# Nanobody mutations against a TubC docking-domain protein

The target is the TubC N-terminal docking domain-containing protein from unclassified Autographiviridae, and the binder is a nanobody. Both chains are numbered sequentially.

Target sequence: MITQKDLFARVQALGLTIRKTEGGDYRIAYPFPPGGPLPMRHALKIKERIEAMAAYTDDRDDAYGTAIHMSKPAAVAAAHKALLAAG

Starting nanobody: EVKLVESGGGLVQPGGSLRLSCAASGSDFRFRKMGWYRQTPGKQRDLVADIIHALFTNYGDSVKGRFTISRDNTKNTVYLQMNSLKPEDTAVYYCYGRRGGSPPYWGQGTQVTVSS

The two are predicted to dock like this:
Amino acid sequence: MITQKDLFARVQALGLTIRKTEGGDYRIAYPFPPGGPLPMRHALKIKERIEAMAAYTDDRDDAYGTAIHMSKPAAVAAAHKALLAAG
Amino acid sequence: EVKLVESGGGLVQPGGSLRLSCAASGSDFRFRKMGWYRQTPGKQRDLVADIIHALFTNYGDSVKGRFTISRDNTKNTVYLQMNSLKPEDTAVYYCYGRRGGSPPYWGQGTQVTVSS
Repeated sequence: MITQKDLFARVQALGLTIRKTEGGDYRIAYPFPPGGPLPMRHALKIKERIEAMAAYTDDRDDAYGTAIHMSKPAAVAAAHKALLAAG
Repeated sequence: EVKLVESGGGLVQPGGSLRLSCAASGSDFRFRKMGWYRQTPGKQRDLVADIIHALFTNYGDSVKGRFTISRDNTKNTVYLQMNSLKPEDTAVYYCYGRRGGSPPYWGQGTQVTVSS
């Protein structure tokens, strides 16, 4: 089983965010899109979409496996479409 | 104490629809997997549908195309939309939730009856 430090490094290298929640879960999510500031209403909608796609698990191996899946090109393309209101 | 509470069951005519809900309370964590099993008297519980995170859905063969599972992490709730109901869908529907390595949590069940 990987350490928490190693897990975080691996997930971040895949281009995803990760944190440990107060409820004892690892939360893996797509990052907020780059491209500078957005109007508050748009930023809140993007935050909601990020949360809808977030994964929660208390198991480090599951967290890493989930992050690998979320980092696949097809998954990233679908996530970008969902995050960008122009789509 | 973690509790799963089902709602939305009842009596409906064939061809009708119902929407089941299952809310988790007393939990400061989110389930990795949530889902529904159903059981008729004298039989084992059968998988109806489950969902891992909001990413992976799985359906029993007899409900594929008619039922849709979804979840809302902000409400710690899972939903089952049941369309085109048939008499053979009559059963007690049990919600369940599972963390990574922990045993599953079960609700008490809700009766769905499809009858003329």

None of these nanobodies has been made or tested; the structures and the binding effects alike are computed predictions.

## A54D and S102L

Describe the change in predicted affinity resulting from A54D in CDR2 together with S102L in CDR3.

Predicted affinity falls sharply, so the starting design remains the parent. There, binder A54 sits lightly against target A52, and S102 lies near target D58. The variant has no dependable modelled placement, so its new contacts can't be read. Leucine is probably a poor neighbor for charged D58, but the two mutations are not separated.

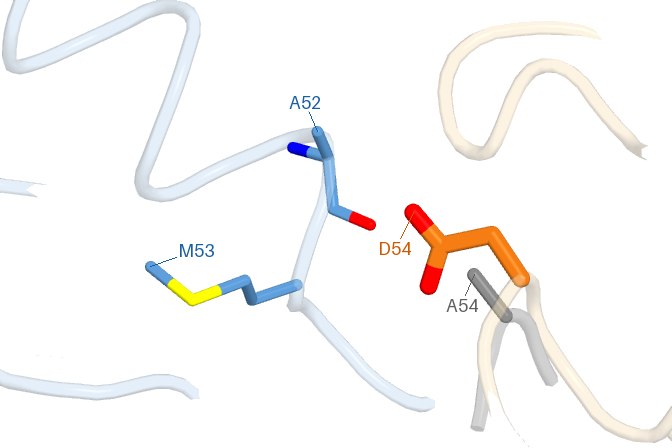
A54D laid onto the earlier design's pose, with the old side chain gray, the new one orange, and target residues A52 and M53 blue. Here and below, any dashes link polar atoms that lie close in one sampled model; the discussion ignores those that don't recur across predictions.

## R30I and F56L

Does binding survive R30I in CDR1 and F56L in CDR2 intact?

No, it is predicted to weaken, and the parent is unchanged. In the parent, R30 lies against target Y56 and its backbone hydrogen-bonds to D25, while F56 rests on H69. The variant's own contacts are too uncertain to use. One likely cost is the loss of arginine's positive charge close to acidic D25.

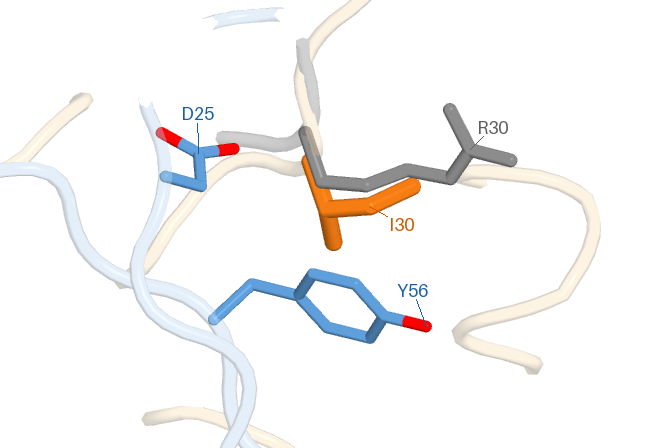
R30I, with target residues D25 and Y56.

## H53P and F56G

We are deciding which designs to keep: should the variant with H53P and F56G, both in CDR2, bind the target worse than the parent?

No, it is predicted to bind better, and it becomes the new parent. H53 gives up its contact with target A55 and its side-chain hydrogen bond to the backbone of Y56; P53 only brushes A52 to A55. G56 no longer reaches H69. Instead, neighboring binder residues step in: L55 now rests on H69, and A54 on M70. Perhaps removing two bulky side chains lets the loop settle closer, though the pair can't be split.

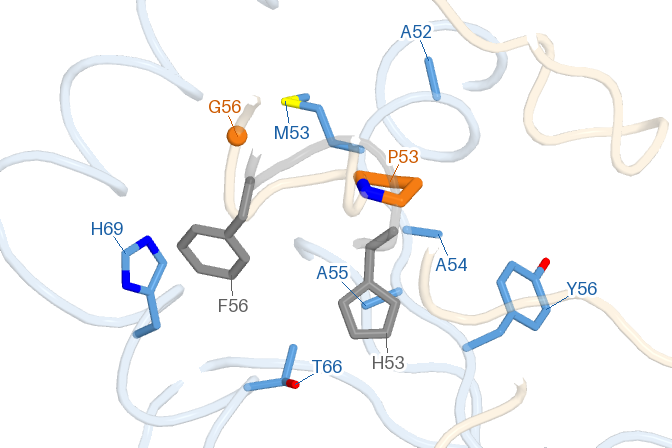
H53P and F56G, with target residues A52, M53, A54, A55, Y56, T66 and H69.

## R99Y and G100R

Describe the change in predicted affinity resulting from R99Y and G100R, adjacent mutations in CDR3.

Predicted affinity falls a long way, and the parent stays. Its R99 forms salt bridges with target D25 and D58, and its side chain hydrogen-bonds to the backbone of G23. G100 sits close to T57, D58 and D62. The variant's pose is unreliable, but tyrosine has no positive charge with which to replace those salt bridges, a probable part of the loss.

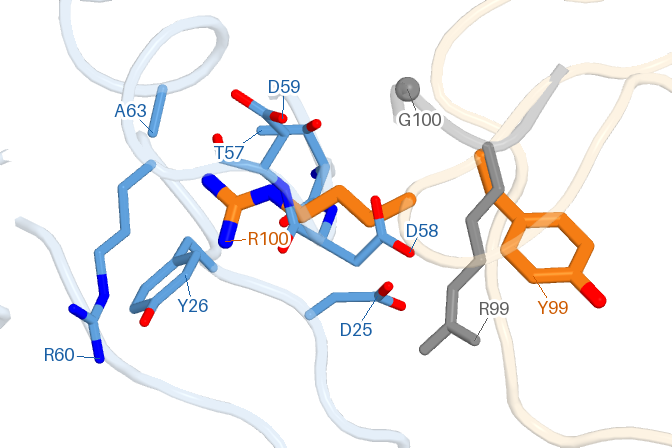
R99Y and G100R laid onto the earlier design's pose, with target residues D25, Y26, T57, D58, D59, R60 and A63.

## R32M and R99K

Does binding survive R32M in CDR1 and R99K in CDR3 intact?

No, it is predicted to weaken greatly, so the parent is kept. R32 rests on target T57 and D62, while R99 holds D25, D58 and G23 as before. Lysine keeps the charge at 99, but methionine removes it at 32, beside acidic D62. That lost charge may matter; without a trustworthy pose, the share owed to each mutation is unknown.

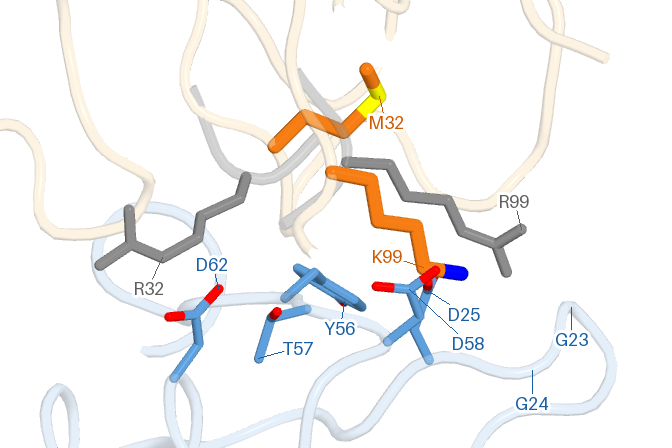
R99K and R32M laid onto the earlier design's pose, with target residues G23, G24, D25, Y56, T57, D58 and D62.

## F29L and G101R

Should the variant with F29L in CDR1 and G101R in CDR3 be expected to bind the target worse than the parent?

No, better, according to the prediction, and it becomes the parent. L29 now rests on target G23, where F29 made only light contact. The larger gain in contacts is at 101: glycine has no side chain to offer, whereas R101 forms a salt bridge with D59. A positive charge plausibly suits this acidic stretch. Elsewhere, binder R32 pairs backbone to backbone with Y56, the backbone of R99 hydrogen-bonds to T57, and N73 touches E51.

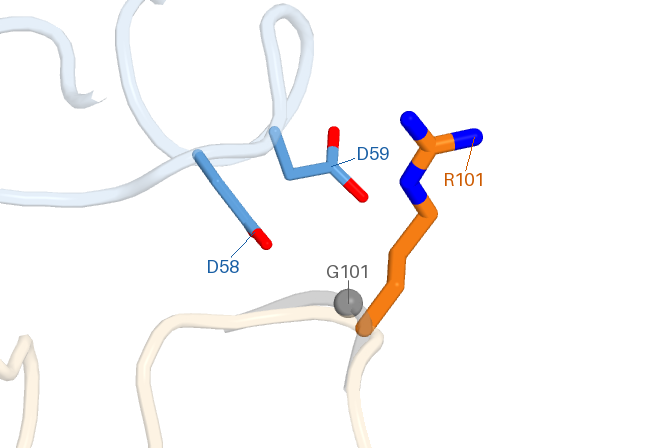
G101R, with target residues D58 and D59.

## D28N and R101K

Describe the change in predicted affinity resulting from D28N in CDR1 and R101K in CDR3.

Predicted affinity rises, and this variant is the new parent. D28 is a negative residue near negatively charged target E22; N28 stays nearby without the charge, which probably eases repulsion. K101 still touches D59, but its salt bridge moves to D62, and its backbone hydrogen-bonds to D58. The benefit can't be assigned to either mutation alone.

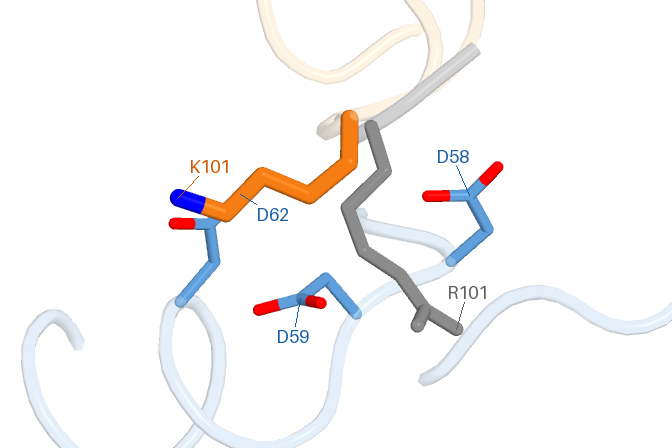
R101K, with target residues D58, D59 and D62.

## A54L and G56F

Does binding survive A54L and G56F, both in CDR2, intact?

No, it is predicted to weaken, and the parent stands. A54 rests on target M70; the larger L54 shifts to M53 instead. Neither G56 nor F56 keeps a steady contact, so the returning aromatic ring gains nothing visible. The extra bulk may disturb the loop's fit.

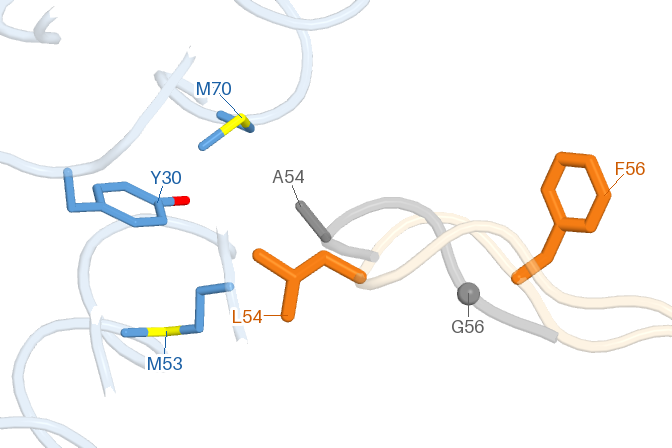
A54L and G56F, with target residues Y30, M53 and M70.

## R30K and P53N

Would the variant carrying R30K in CDR1 and P53N in CDR2 bind the target worse than the parent?

Yes, worse, by prediction, so the parent is retained. R30 has a salt bridge with target E51 and a hydrogen bond to Y56. K30 loses both, though its backbone still bonds to D25. N53 gains contact with M53 and a side-chain hydrogen bond to the backbone of A54, evidently without making up the difference. Binder T74 also loses E51, and K101 its backbone bond to D58. Lysine's single charged amine may be a weaker substitute for arginine's broader group.

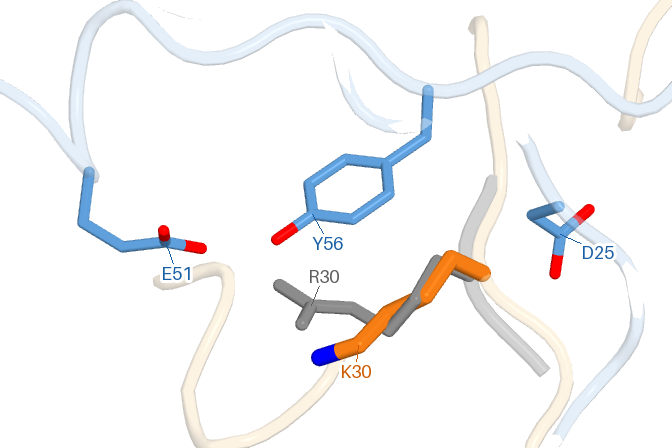
R30K, with target residues D25, E51 and Y56.

## R30K and G100S

Describe the change in predicted affinity when R30K is combined with G100S in CDR3.

Predicted affinity falls, and the parent remains. K30 again lacks the links to target E51 and Y56 that R30 makes. The backbone of S100 gains a hydrogen bond to D58, and K101 gains a salt bridge with D59. Against that, R99 loses its backbone bonds to T57 and D58, and R32 its contact with T57. Any side chain at 100 may crowd this tight stretch, but R30K could account for some of the loss.

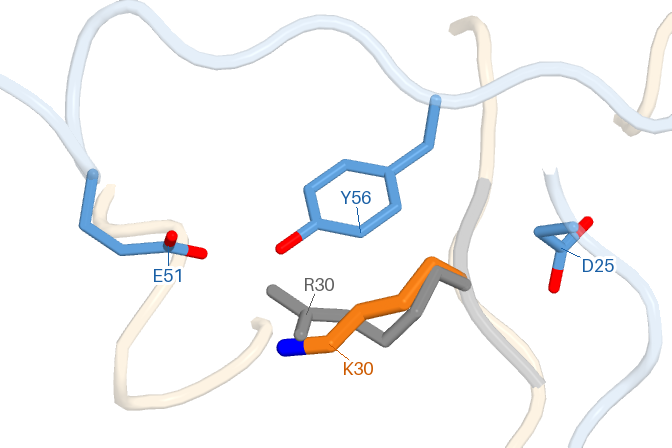
R30K in this second pairing, with target residues D25, E51 and Y56.

## I52A and R98Q

Does binding survive I52A in CDR2 and R98Q in CDR3 intact?

No, it is predicted to weaken greatly; the parent is unchanged. Neither I52 nor R98 has a steady contact with the target, so the contacts don't explain the drop. Both might support the shape of the binder's own loops, but that is only a possibility.

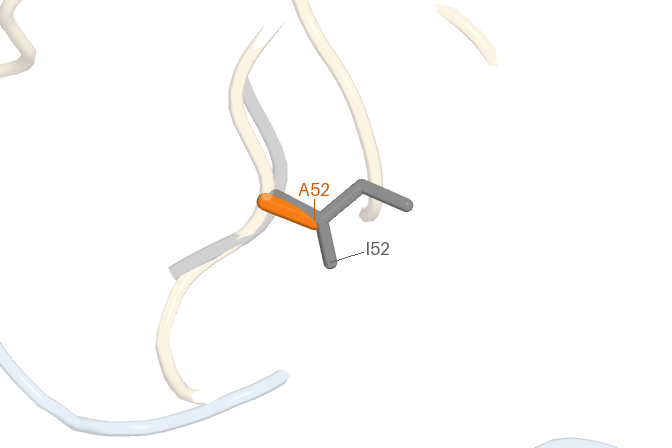
I52A, with no target residue close enough to be drawn.

## F31V and L55N

Is the variant with F31V in CDR1 and L55N in CDR2 likely to bind the target worse than the parent?

Yes, far worse, as modelled, and the parent is kept. F31 lies near target Y56, and L55 rests on H69. Asparagine is polar and gives up leucine's greasy surface at 55, a plausible cost. The variant has no clear pose, and F31V may contribute too.

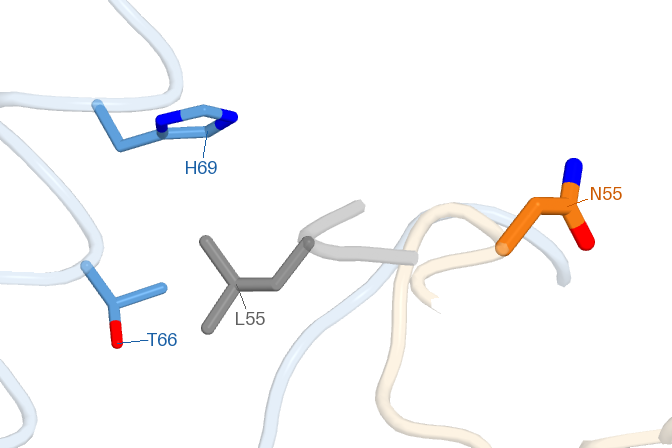
L55N laid onto the earlier design's pose, with target residues T66 and H69.

## F31H and A54Y

Describe the change in predicted affinity resulting from F31H in CDR1 and A54Y in CDR2.

Predicted affinity falls steeply, so the parent is not replaced. The parent's F31 is close to target Y56, and its small A54 meets M70. Tyrosine is much larger than alanine and may not fit at 54, though the model does not settle where it goes, and F31H changes at the same time.

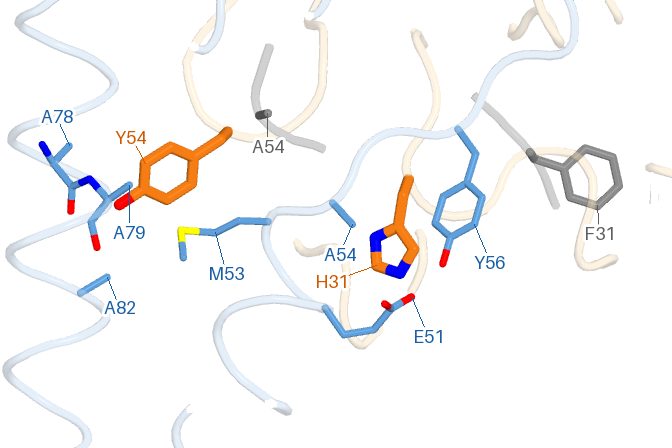
A54Y and F31H, with target residues E51, M53, A54, Y56, A78, A79 and A82.

## L29N and R32K

Does binding survive L29N and R32K, both in CDR1, intact?

No, a large loss is predicted, and the parent holds. N29 drops L29's contact with target G23. K32 looks adequate by itself: it keeps the salt bridge with D62 and the backbone pairing with Y56, and adds a hydrogen bond to T66. Yet R30 loses its hydrogen bonds to D25 and Y56, and N73 leaves E51. Polar asparagine may suit position 29 less well than leucine, but the contacts only partly explain so large a drop.

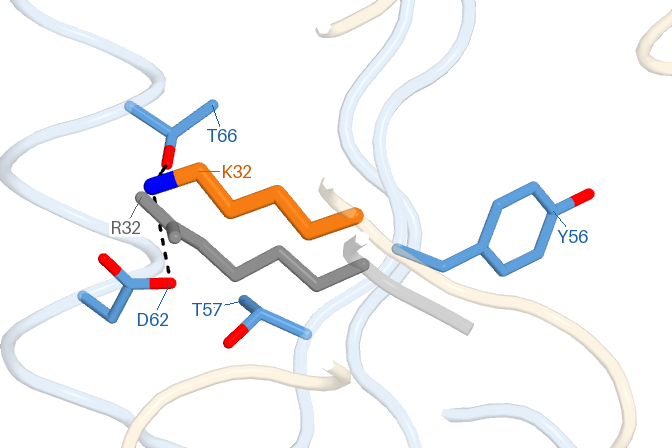
R32K, with target residues Y56, T57, D62 and T66.

## A54E and S102T

Should we expect the variant with A54E in CDR2 and S102T in CDR3 to bind the target worse than the parent?

Yes, worse, the prediction says, and the parent continues. T102 keeps the hydrogen bond to target D58 that S102 makes. E54 exchanges M70 for T66 and H69, with a backbone hydrogen bond to H69. More contacts do not bring a better result here; the larger, charged side chain may fit poorly where alanine sat.

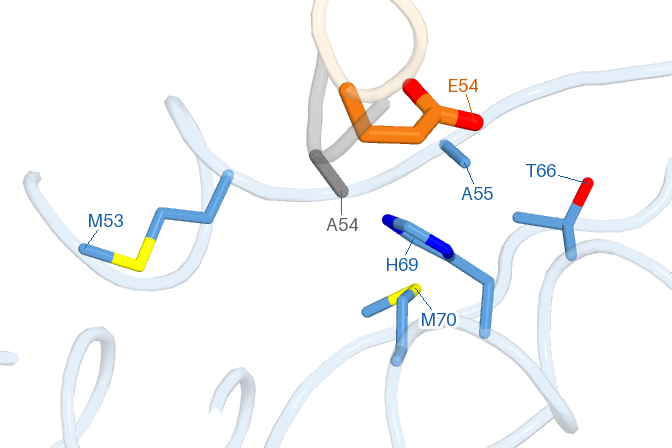
A54E, with target residues M53, A55, T66, H69 and M70.

## L55Y and R99N

Describe the change in predicted affinity resulting from L55Y in CDR2 and R99N in CDR3.

Predicted affinity falls heavily, leaving the parent in place. L55 rests on target H69, and R99 carries salt bridges with D25 and D58. Asparagine is neutral and can't form those salt bridges, a likely contributor. L55Y is not tested separately, and the variant's contacts are unclear.

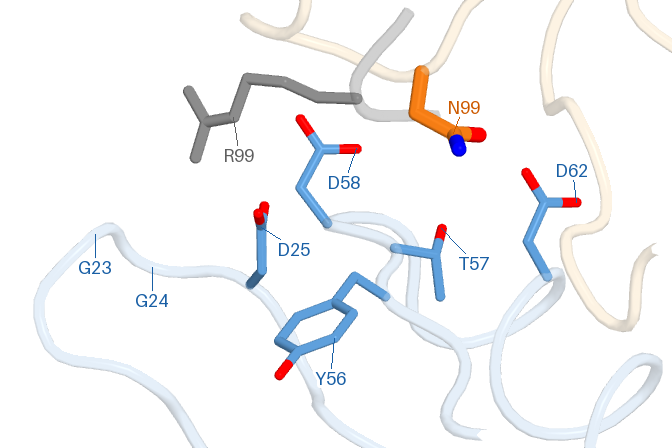
R99N, with target residues G23, G24, D25, Y56, T57, D58 and D62.

## R30L and S102I

Does binding survive R30L in CDR1 and S102I in CDR3 intact?

No, it is predicted to weaken severely, and the parent is carried on. R30 bridges to target E51 and bonds to Y56; S102 hydrogen-bonds to D58. Leucine and isoleucine have nonpolar side chains that can't make these polar links, which probably hurts, although no firm pose shows what replaces them.

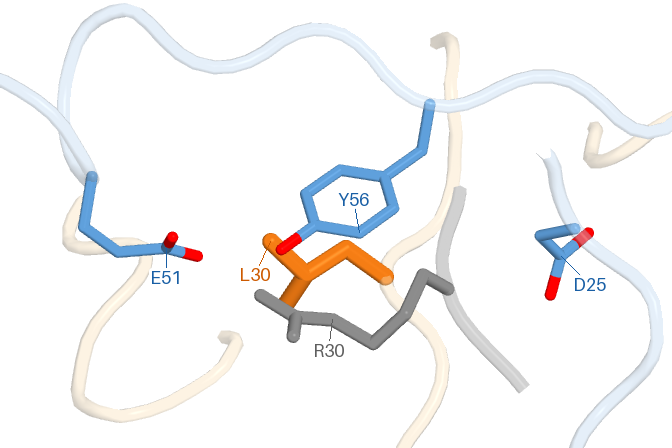
R30L laid onto the earlier design's pose, with target residues D25, E51 and Y56.

## N28E and R32G

Would the variant with N28E and R32G, both in CDR1, bind the target worse than the parent?

Yes, much worse, on the predicted ranking, so the parent survives. N28 lies near target E22, G23 and D25, where glutamate restores a negative charge. R32 touches Y56, T57 and D62, and glycine removes its whole side chain, including the salt bridge with D62. Losing that charge is a reasonable suspect, but both changes could count.

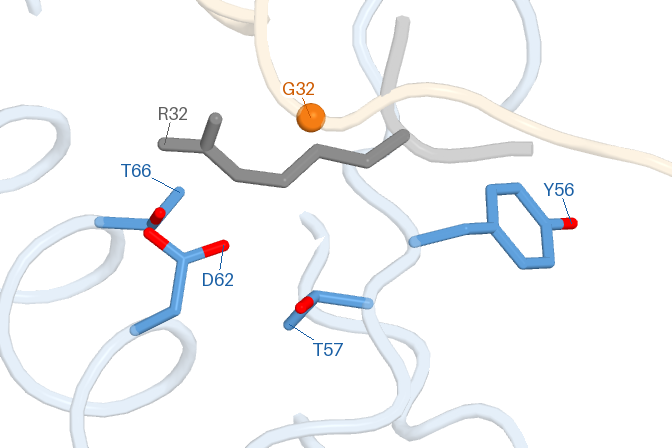
R32G, with target residues Y56, T57, D62 and T66.

## R30K and R99W

Describe the change in predicted affinity when R30K in CDR1 is joined by R99W in CDR3.

Predicted affinity drops far below the parent's, and the parent is kept. R30 serves target E51 and Y56, while R99 serves G23, D25 and D58. Tryptophan is large and uncharged, so it can't renew the salt bridges at 99. The uncertain pose leaves R30K's share open.

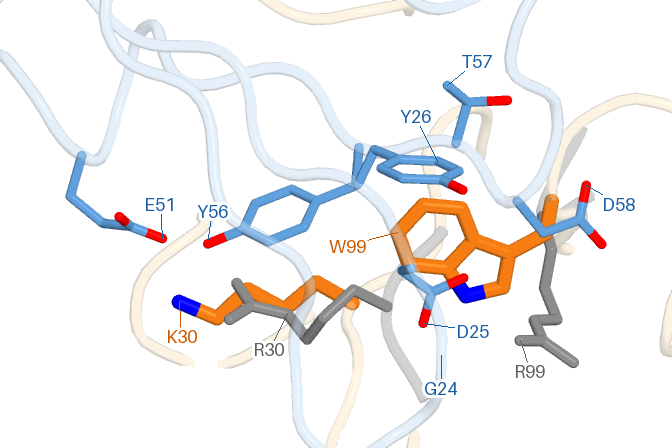
R99W and R30K laid onto the earlier design's pose, with target residues G24, D25, Y26, E51, Y56, T57 and D58.

## The resulting design

The best design is the parent that emerged from D28N and R101K. Relative to the start it carries D28N, F29L, H53P, F56G and G101K, and its predicted binding is far better. Its modelled interface is held with moderate confidence.

Final nanobody: EVKLVESGGGLVQPGGSLRLSCAASGSNLRFRKMGWYRQTPGKQRDLVADIIPALGTNYGDSVKGRFTISRDNTKNTVYLQMNSLKPEDTAVYYCYGRRGKSPPYWGQGTQVTVSS

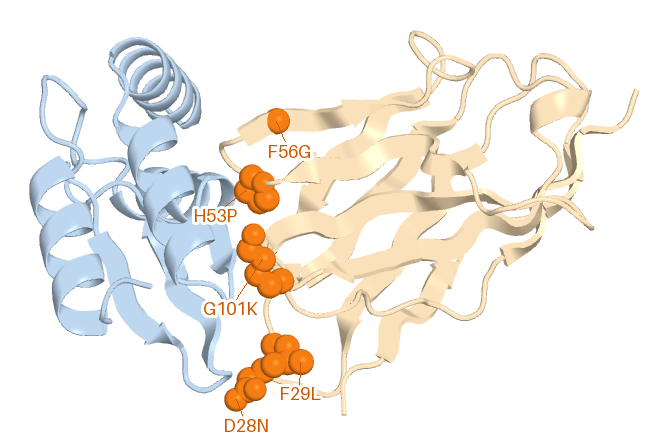
The whole final complex, with the target pale blue, the binder pale orange, and the side chains that differ from the start shown as orange spheres.

## What this target wants from a binder

The predictions favor positive side chains facing the target's acidic residues. Arginine at 99 reaches D25 and D58, and every replacement tried there accompanies a large loss. Arginine at 30 reaches E51 and Y56; lysine, isoleucine and leucine all appear in weaker variants. Arginine is also favored at 32, near D62, while 101 accepts arginine or lysine. Each of these tests includes a second mutation, so the size of any single effect stays uncertain.

In CDR2, the predictions favor a small alanine at 54, by M70, and leucine at 55, against H69. Proline at 53 and glycine at 56 arrive together in a better design, so their separate merits are unknown. Leucine at 29 suits the surface by G23, and serine at 102 can hydrogen-bond to D58.

What to avoid, on this evidence, is negative charge at 28 near E22, bulk at 54, and uncharged replacements for the key arginines. I52, R98 and F31 are best left alone too, even though their contacts with the target are slight or absent.